# Reading a nanobody interface with the toxin RelG

An arginine stands where a strand gives way to a helix in the toxin RelG from Methylobacteriaceae, and the loops of a nanobody are modelled around it. RelG is the target here, and the 125-residue nanobody (VHH) is the binder.

Target sequence: MGKDLVFTRAAARTLSRMPRDTEDLIRRKLRQYASDPASLANNVKALKGEGERCRLRIGDWRAVFTIEADRIIVHAVGPRGSIYG

Starting binder sequence: EVQLVESGGGVVQPGGSLRLSCAASGFTLGDYWMYWYRQAAGIERELIAYISDDGDTYYVDSVKGRFTISRDNSENTMYLQMNSLRAEDTGLYYCARDEGSDYVYEGSTSGIDHWGQGTLVTVSS

Predicted complex (target, then binder):
Amino acid sequence: MGKDLVFTRAAARTLSRMPRDTEDLIRRKLRQYASDPASLANNVKALKGEGERCRLRIGDWRAVFTIEADRIIVHAVGPRGSIYG
Amino acid sequence: EVQLVESGGGVVQPGGSLRLSCAASGFTLGDYWMYWYRQAAGIERELIAYISDDGDTYYVDSVKGRFTISRDNSENTMYLQMNSLRAEDTGLYYCARDEGSDYVYEGSTSGIDHWGQGTLVTVSS
């Protein structure tokens, strides 16, 4: 029983405008994390001073998210350095 | 006052094509994120595709490359072109309108405030 993925509209727009292979990879990794967080534990870091925000590393890309009881909210997606270095 | 009416469902052979329509009234369709969902027997409604107010599109993996979402703002109508249909595509197809929140709910129906009645697609040999 994984958590639901929820995207801000900004994050969803960013994903839809990426090259298709990049969008597919990022969405696949987010679904993987939502269903099995342990499988990507080494790719996740809590963002100090950012409340409950975490960052998922996906190659040269980062996804910033928060974790709730029944869902994961993806706030932003972008290349390394544009969101969090 | 807000209404969504789907049409274009029917019976087709595997490999066939159908074009579904979703006629909207009571609001301007192009101002909203709009969705297609489907429901097979014994399964919860599942997201198929959406189109943003800016025209950006998303498709779930099972239909990517086979289905195309589009809209015609002059007709206030959204479409789903379905090609290369398979038996697993059988189900009741719904168009849906986003509640206007800042969120997009992948994999659930949370965030949908209006549904059509659905149009049935049956893929059988």

Structures and outcomes alike come from computation, with each effect judged by comparing predicted interfaces rather than by measurement. Numbering runs sequentially along each chain, without an antibody scheme. Target residues are always labelled as such, and all others belong to the binder. Each design makes one substitution in the best design so far and is compared with it.

## CDR2 and the helix arginines

Problem: True or false: the D54E design is predicted to outperform the starting binder.

Solution: True, and D54E is carried forward. Aspartate forms salt bridges with target R13 and R17. Glutamate keeps them and also rests against target R13, perhaps thanks to its extra methylene. Elsewhere, D56 gains a salt bridge to target R13 and E106 loses its bridge to target R31.

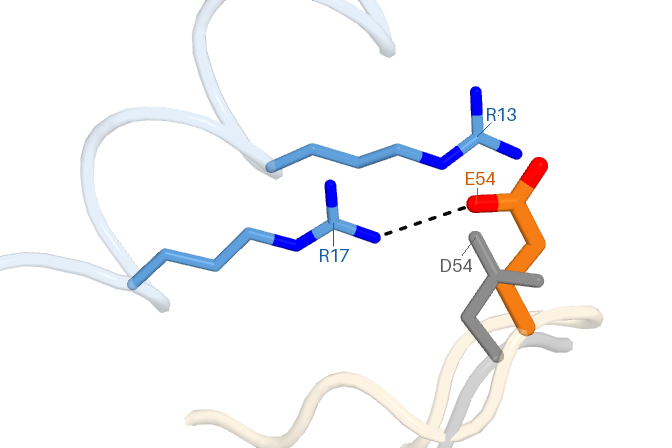
D54E is shown with the old side chain in gray, the new one in orange, and target R13 and R17 in blue. Throughout, dashed lines are the polar contacts of just the one model drawn; a bond that most other predictions lack is treated as absent in the text.

Problem: Is D56N likely to strengthen binding?

Solution: No, it is predicted to weaken it, so D56 stays. The aspartate pairs with target R13 and R17, whereas the asparagine design cannot be placed reliably on the target. Since the amide is similar in size but neutral, the missing charge is the likely cause.

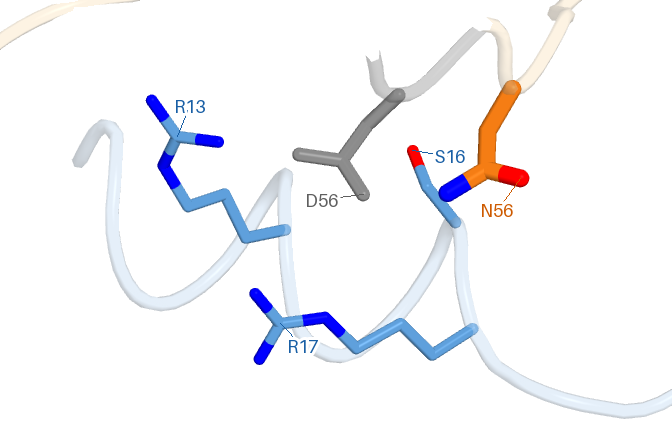
D56N appears beside target R13, S16 and R17.

Problem: Is the E54Y design a predicted improvement over the best design so far?

Solution: No, it is a step backward, and E54 remains. Glutamate forms salt bridges with target R13 and R17, which a neutral ring cannot do. That may explain the result, though the tyrosine complex is too uncertain for its contacts to be read.

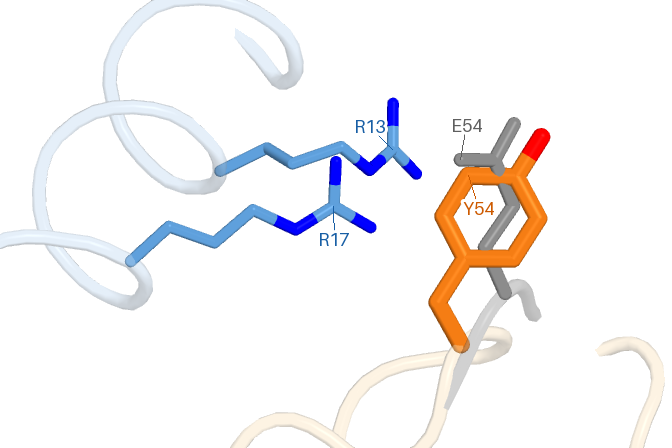
E54Y is drawn with target R13 and R17.

## The far end of CDR3

Problem: Claim: the S110K design is a better predicted binder than the best design so far. Agree or disagree?

Solution: Agree, and S110K is kept. Serine has no consistent partner on the target, while lysine reaches a salt bridge with target D4. A long, positive side chain plausibly suits this acidic spot on the strand.

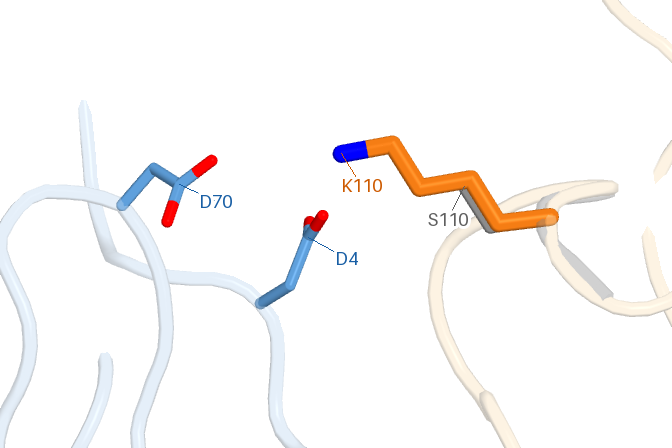
S110K is shown with target D4 and D70.

## CDR2 along the helix

Problem: True or false: the D56P design is expected to outperform the best design so far.

Solution: False, it is expected to underperform and is set aside. Proline touches target S16 but gives up aspartate's packing and salt bridge with target R17. The backbone of neighboring T57 also loses its hydrogen bond to target S16, suggesting that the rigid ring disturbs the loop.

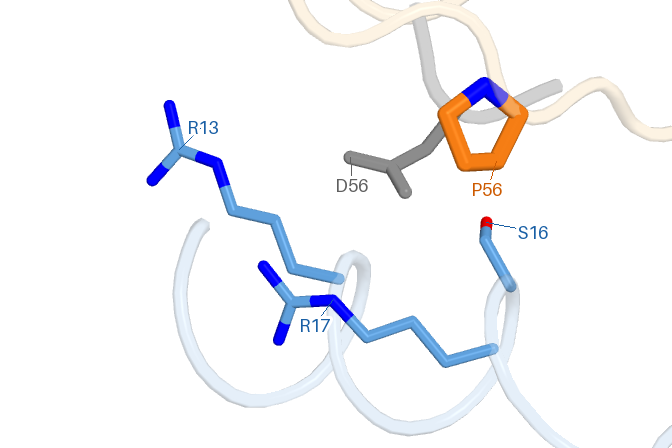
D56P appears with target R13, S16 and R17.

## CDR3 and the strand edge

Problem: Is V104F likely to strengthen binding?

Solution: No, predicted binding is far weaker, so V104 stays. Valine nestles against target R9 and A12 while its backbone hydrogen bonds to that of target F7. Phenylalanine preserves the bond but leans on target F7 and A12, leaving target R9. The space appears to suit a compact side chain.

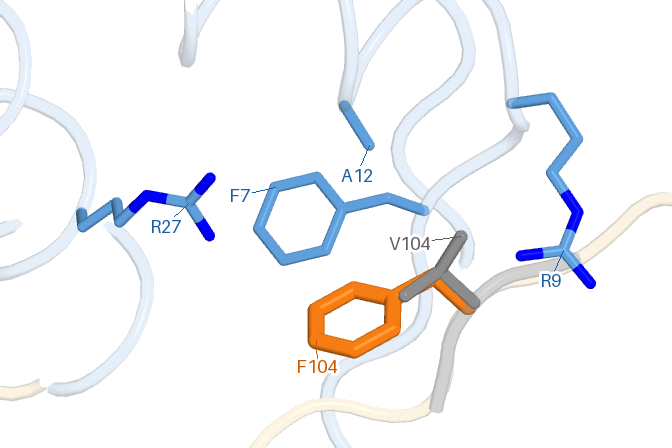
V104F is drawn among target F7, R9, A12 and R27.

Problem: Does G107D improve on the best design so far?

Solution: Yes, it is a predicted improvement and is carried forward. Glycine only grazes target L5, whereas aspartate hydrogen bonds to that residue's backbone, probably helping to anchor the loop. Meanwhile, E106 regains its salt bridge with target R31, and Y50 loses a hydrogen bond to target R27.

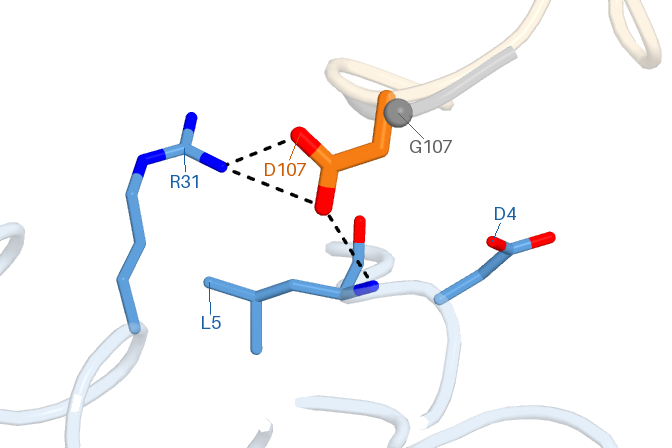
G107D is shown near target D4, L5 and R31.

Problem: Claim: the Y105P design binds better in the prediction. Agree or disagree?

Solution: Disagree; it is predicted to bind far worse and is dropped. Tyrosine lies against target V6 and hydrogen bonds to target R71. Proline merely brushes target L5 and V6, and K110 loses its bridge to target D4. Removing the aromatic surface and constraining the backbone may both contribute.

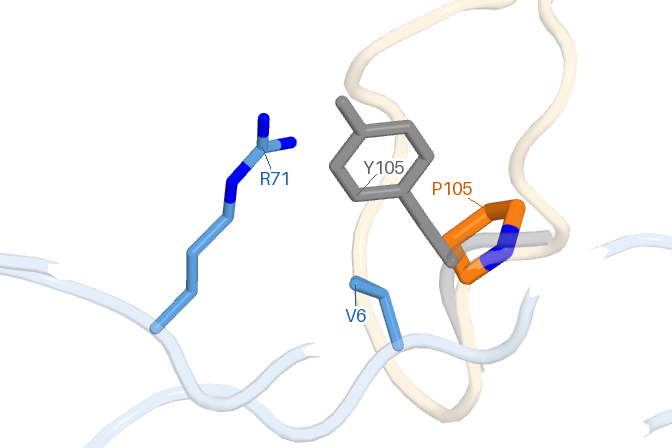
Y105P appears beside target V6 and R71.

Problem: True or false: the S108E design would be predicted to beat the best design so far.

Solution: False, it falls far behind, and S108 stays. Serine makes no lasting contact, but glutamate presses against target D4. Repulsion between the neighboring carboxylates is the probable penalty, even on a target with so many arginines.

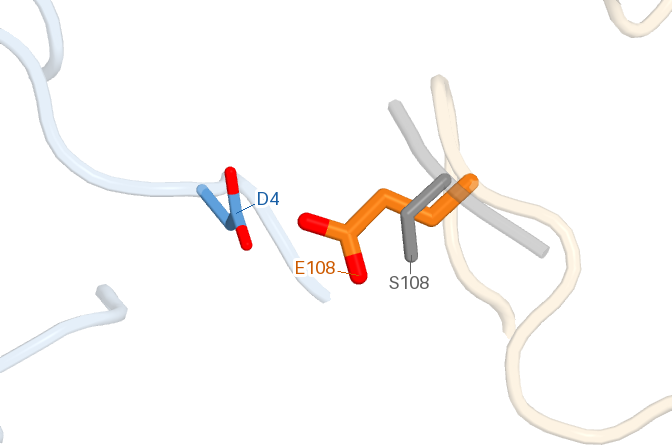
S108E is drawn with target D4.

Problem: Is E106W likely to strengthen binding?

Solution: No, it is expected to weaken it and is not kept. Glutamate touches target F7 and forms salt bridges with target R27 and R31. Tryptophan spreads across target F7, A12, L15 and R27, while T57 loses its backbone hydrogen bond to target S16. The bulky ring may shift the binder, so broader contact need not mean a better fit.

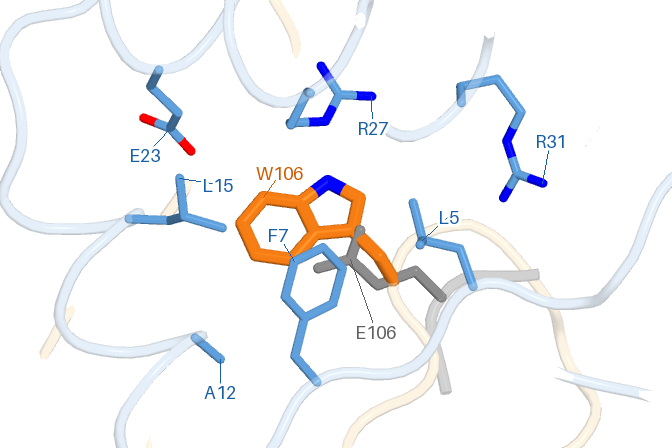
E106W is shown among target F7, A12, L15, R27 and R31.

## The CDR2 contact with the helix

Problem: Is the D56Y design an improvement over the best design so far?

Solution: No, it is a predicted step backward, leaving D56 in place. Tyrosine lies against target S16 and R17 but lacks aspartate's salt bridge to the latter, and T57 again loses its bond to target S16. Amide, proline and aromatic replacements all fall short, which points to a need for negative charge.

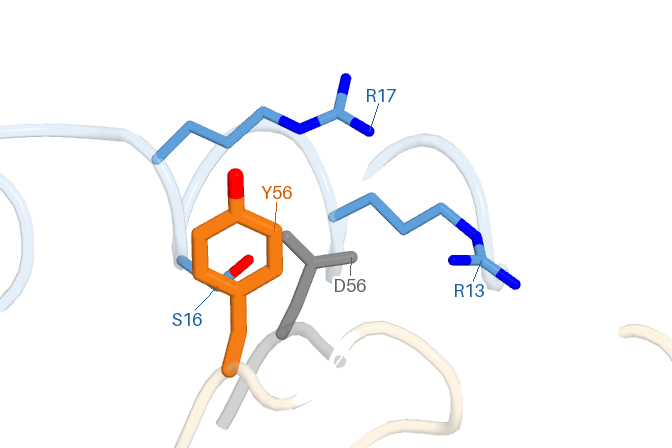
D56Y appears with target R13, S16 and R17.

## The middle of CDR3

Problem: Claim: the E106I design is the better predicted binder. Agree or disagree?

Solution: Agree, and E106I is carried forward. Isoleucine surrenders the salt bridges with target R27 and R31, keeps contact with target F7 and adds target L5. A medium-sized hydrophobic group seems to fit these nonpolar neighbors better than glutamate or tryptophan. The gain comes even though Y105 loses its hydrogen bond to target R71, K110 loses its bridge to target D4, and D107 moves against that same acid.

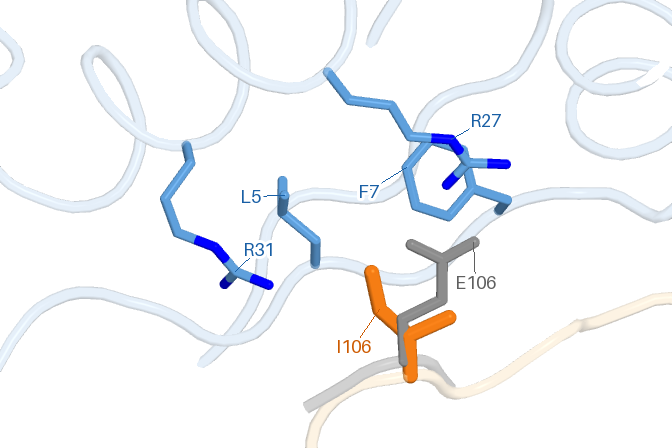
E106I is drawn with target L5, F7, R27 and R31.

Problem: True or false: the D102E design is expected to outperform the best design so far.

Solution: False, the two roughly tie in the prediction, and D102 stays. Either residue makes a backbone-to-backbone hydrogen bond with target R9, which presumably leaves side-chain length with little influence.

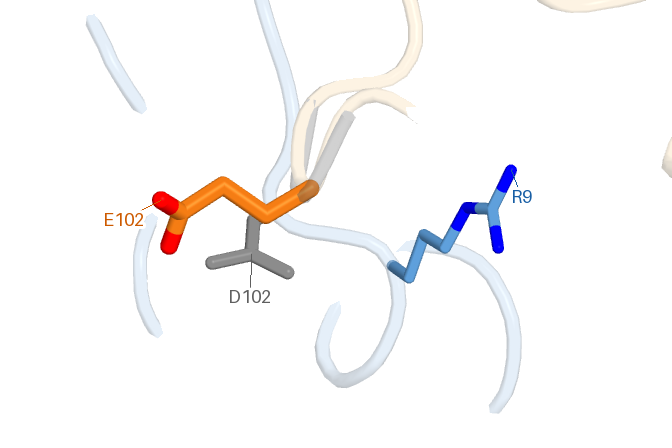
D102E is shown beside target R9.

## CDR2 across the helical face

Problem: Is Y50R likely to strengthen binding?

Solution: No, modelled binding weakens, so Y50 remains. Tyrosine only skims target A12, S16 and R27. Arginine finds a salt bridge with target E23 but also approaches the positive target R27. W33 slips off target R9 and R13, and D56 loses its bridge to target R17. Repulsion and rearrangement probably outweigh the new pairing.

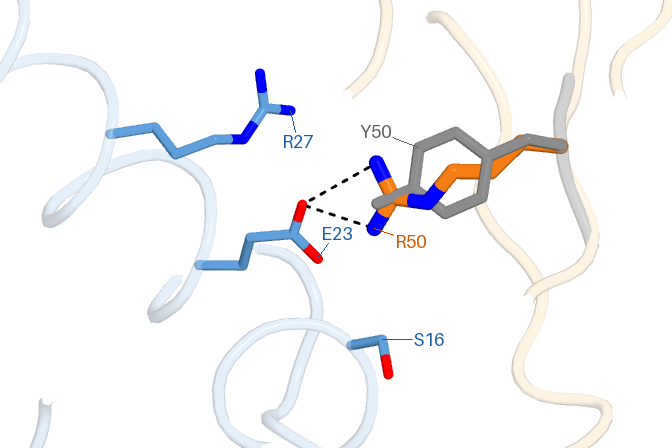
Y50R appears with target S16, E23 and R27, with the old binder overlaid on the new pose.

Problem: Is the E54D design an improvement over the best design so far?

Solution: No, it is predicted to be on par, and E54 is retained. Glutamate now rests on target R13 and pairs with target R17, while aspartate forms salt bridges with each. Glutamate's earlier advantage thus seems to depend on the surrounding design, and charge looks more important than length.

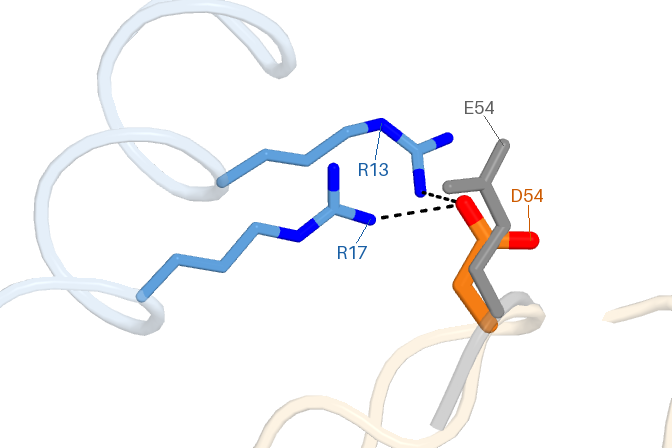
E54D is drawn with target R13 and R17.

## CDR3 over the target strands

Problem: Claim: the Y103V design is expected to bind better. Agree or disagree?

Solution: Disagree; it is expected to bind worse and is set aside. Tyrosine spans target V6, T8 and I73, whereas valine contacts only target F7. V104 also loses touch with target A12, and I106 with target L5. Valine is probably too small to cover this face of the sheet.

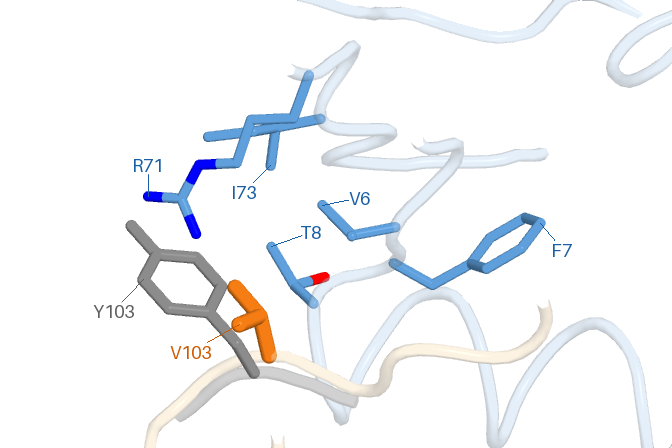
Y103V is shown among target V6, F7, T8, R71 and I73.

Problem: True or false: the D107Y design is predicted to outperform the best design so far.

Solution: False, it underperforms, and D107 stays. Despite lying close to target D4, aspartate now combines its hydrogen bond to the target L5 backbone with a salt bridge to target R31. Tyrosine simply rests against target L5 and R31, apparently a poor exchange for those polar links.

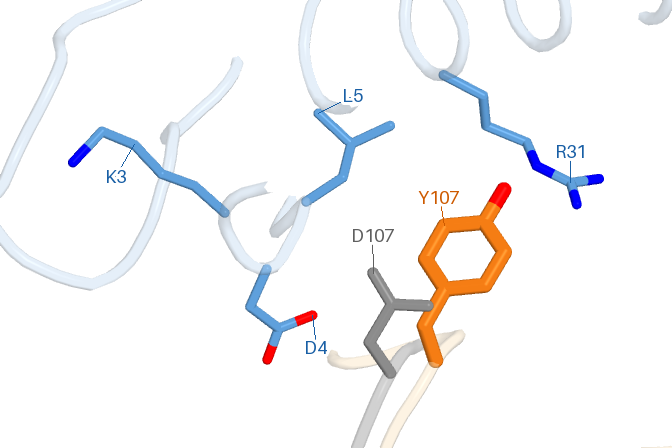
D107Y appears with target K3, D4, L5 and R31.

## CDR1 at the start of the helix

Problem: Is W33P likely to strengthen binding?

Solution: No, it is predicted to weaken it greatly, so W33 remains. Tryptophan covers target R9, A12 and R13, and its flat ring is well suited to lying along arginine side chains. The proline design yields no trustworthy arrangement, so lost packing and a distorted loop are only possible explanations.

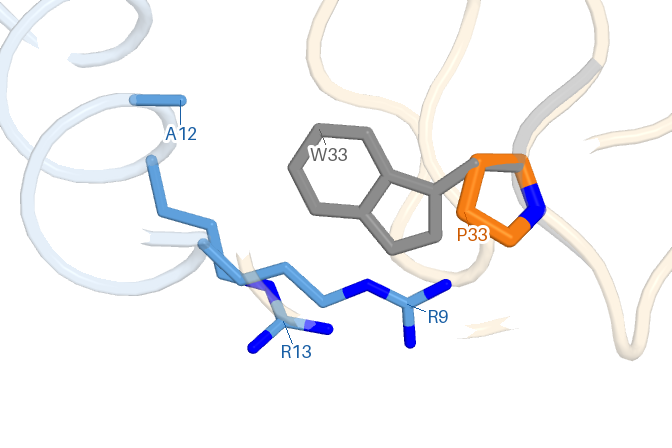
W33P is drawn with target R9, A12 and R13, with the variant overlaid on the earlier design's pose.

## CDR3 at the start of the strand

Problem: Does D107N improve on the best design so far?

Solution: No, it is a predicted step backward and is not kept. Asparagine makes only glancing contact with target L5, losing aspartate's hydrogen bond to that backbone and its salt bridge to target R31. As with tyrosine, I106 comes away from target L5. The carboxylate appears to be worth its proximity to target D4.

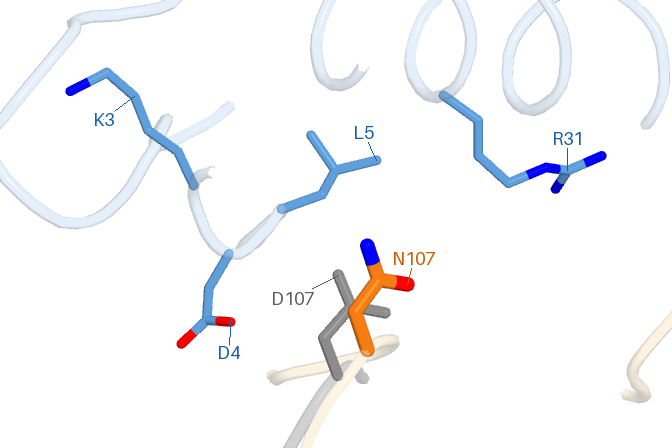
D107N is shown with target K3, D4, L5 and R31.

## The whole interface

The best design overall is D54E+E106I+G107D+S110K. It is predicted to bind far better than the start, and its interface is modelled with confidence.

Final binder sequence: EVQLVESGGGVVQPGGSLRLSCAASGFTLGDYWMYWYRQAAGIERELIAYISDEGDTYYVDSVKGRFTISRDNSENTMYLQMNSLRAEDTGLYYCARDEGSDYVYIDSTKGIDHWGQGTLVTVSS

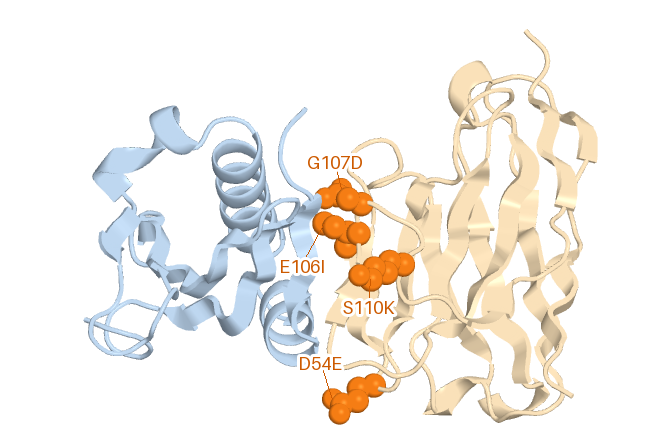
The final complex shows the target in pale blue and the binder in pale orange, with side chains that differ from the start as orange spheres.

## What RelG wants from a binder

Along the target strand, the predictions favor a CDR3 whose backbone pairs with target F7 and R9 through positions 104 and 102. Side-chain size then needs to match each location: tyrosines at 103 and 105 cover the sheet, compact valine fits at 104, and isoleucine at 106 meets target L5 and F7. Aspartate at 107 links the target L5 backbone with target R31. Lysine is favored over serine at 110, although its role in the final design is unclear, since it lies near target R71 without its earlier salt bridge.

On the helical face, the predictions favor tryptophan at 33 and acids opposite the arginines: D98 for target R9, D53 for target R13, and E54 and D56 for target R17. Either acid serves at 54 or 102 in the final setting. Y58 against target R27 and K64 paired with target D24 extend the interface, though neither is varied here.

The predictions disfavor neutral replacements for the acids at 54, 56 and 107, large rings at 104 and 106, a small side chain at 103, and proline at 33, 56 or 105. They also count against glutamate at 108 beside target D4 and arginine at 50 beside target R27, where each new charge meets a neighbor of the same sign.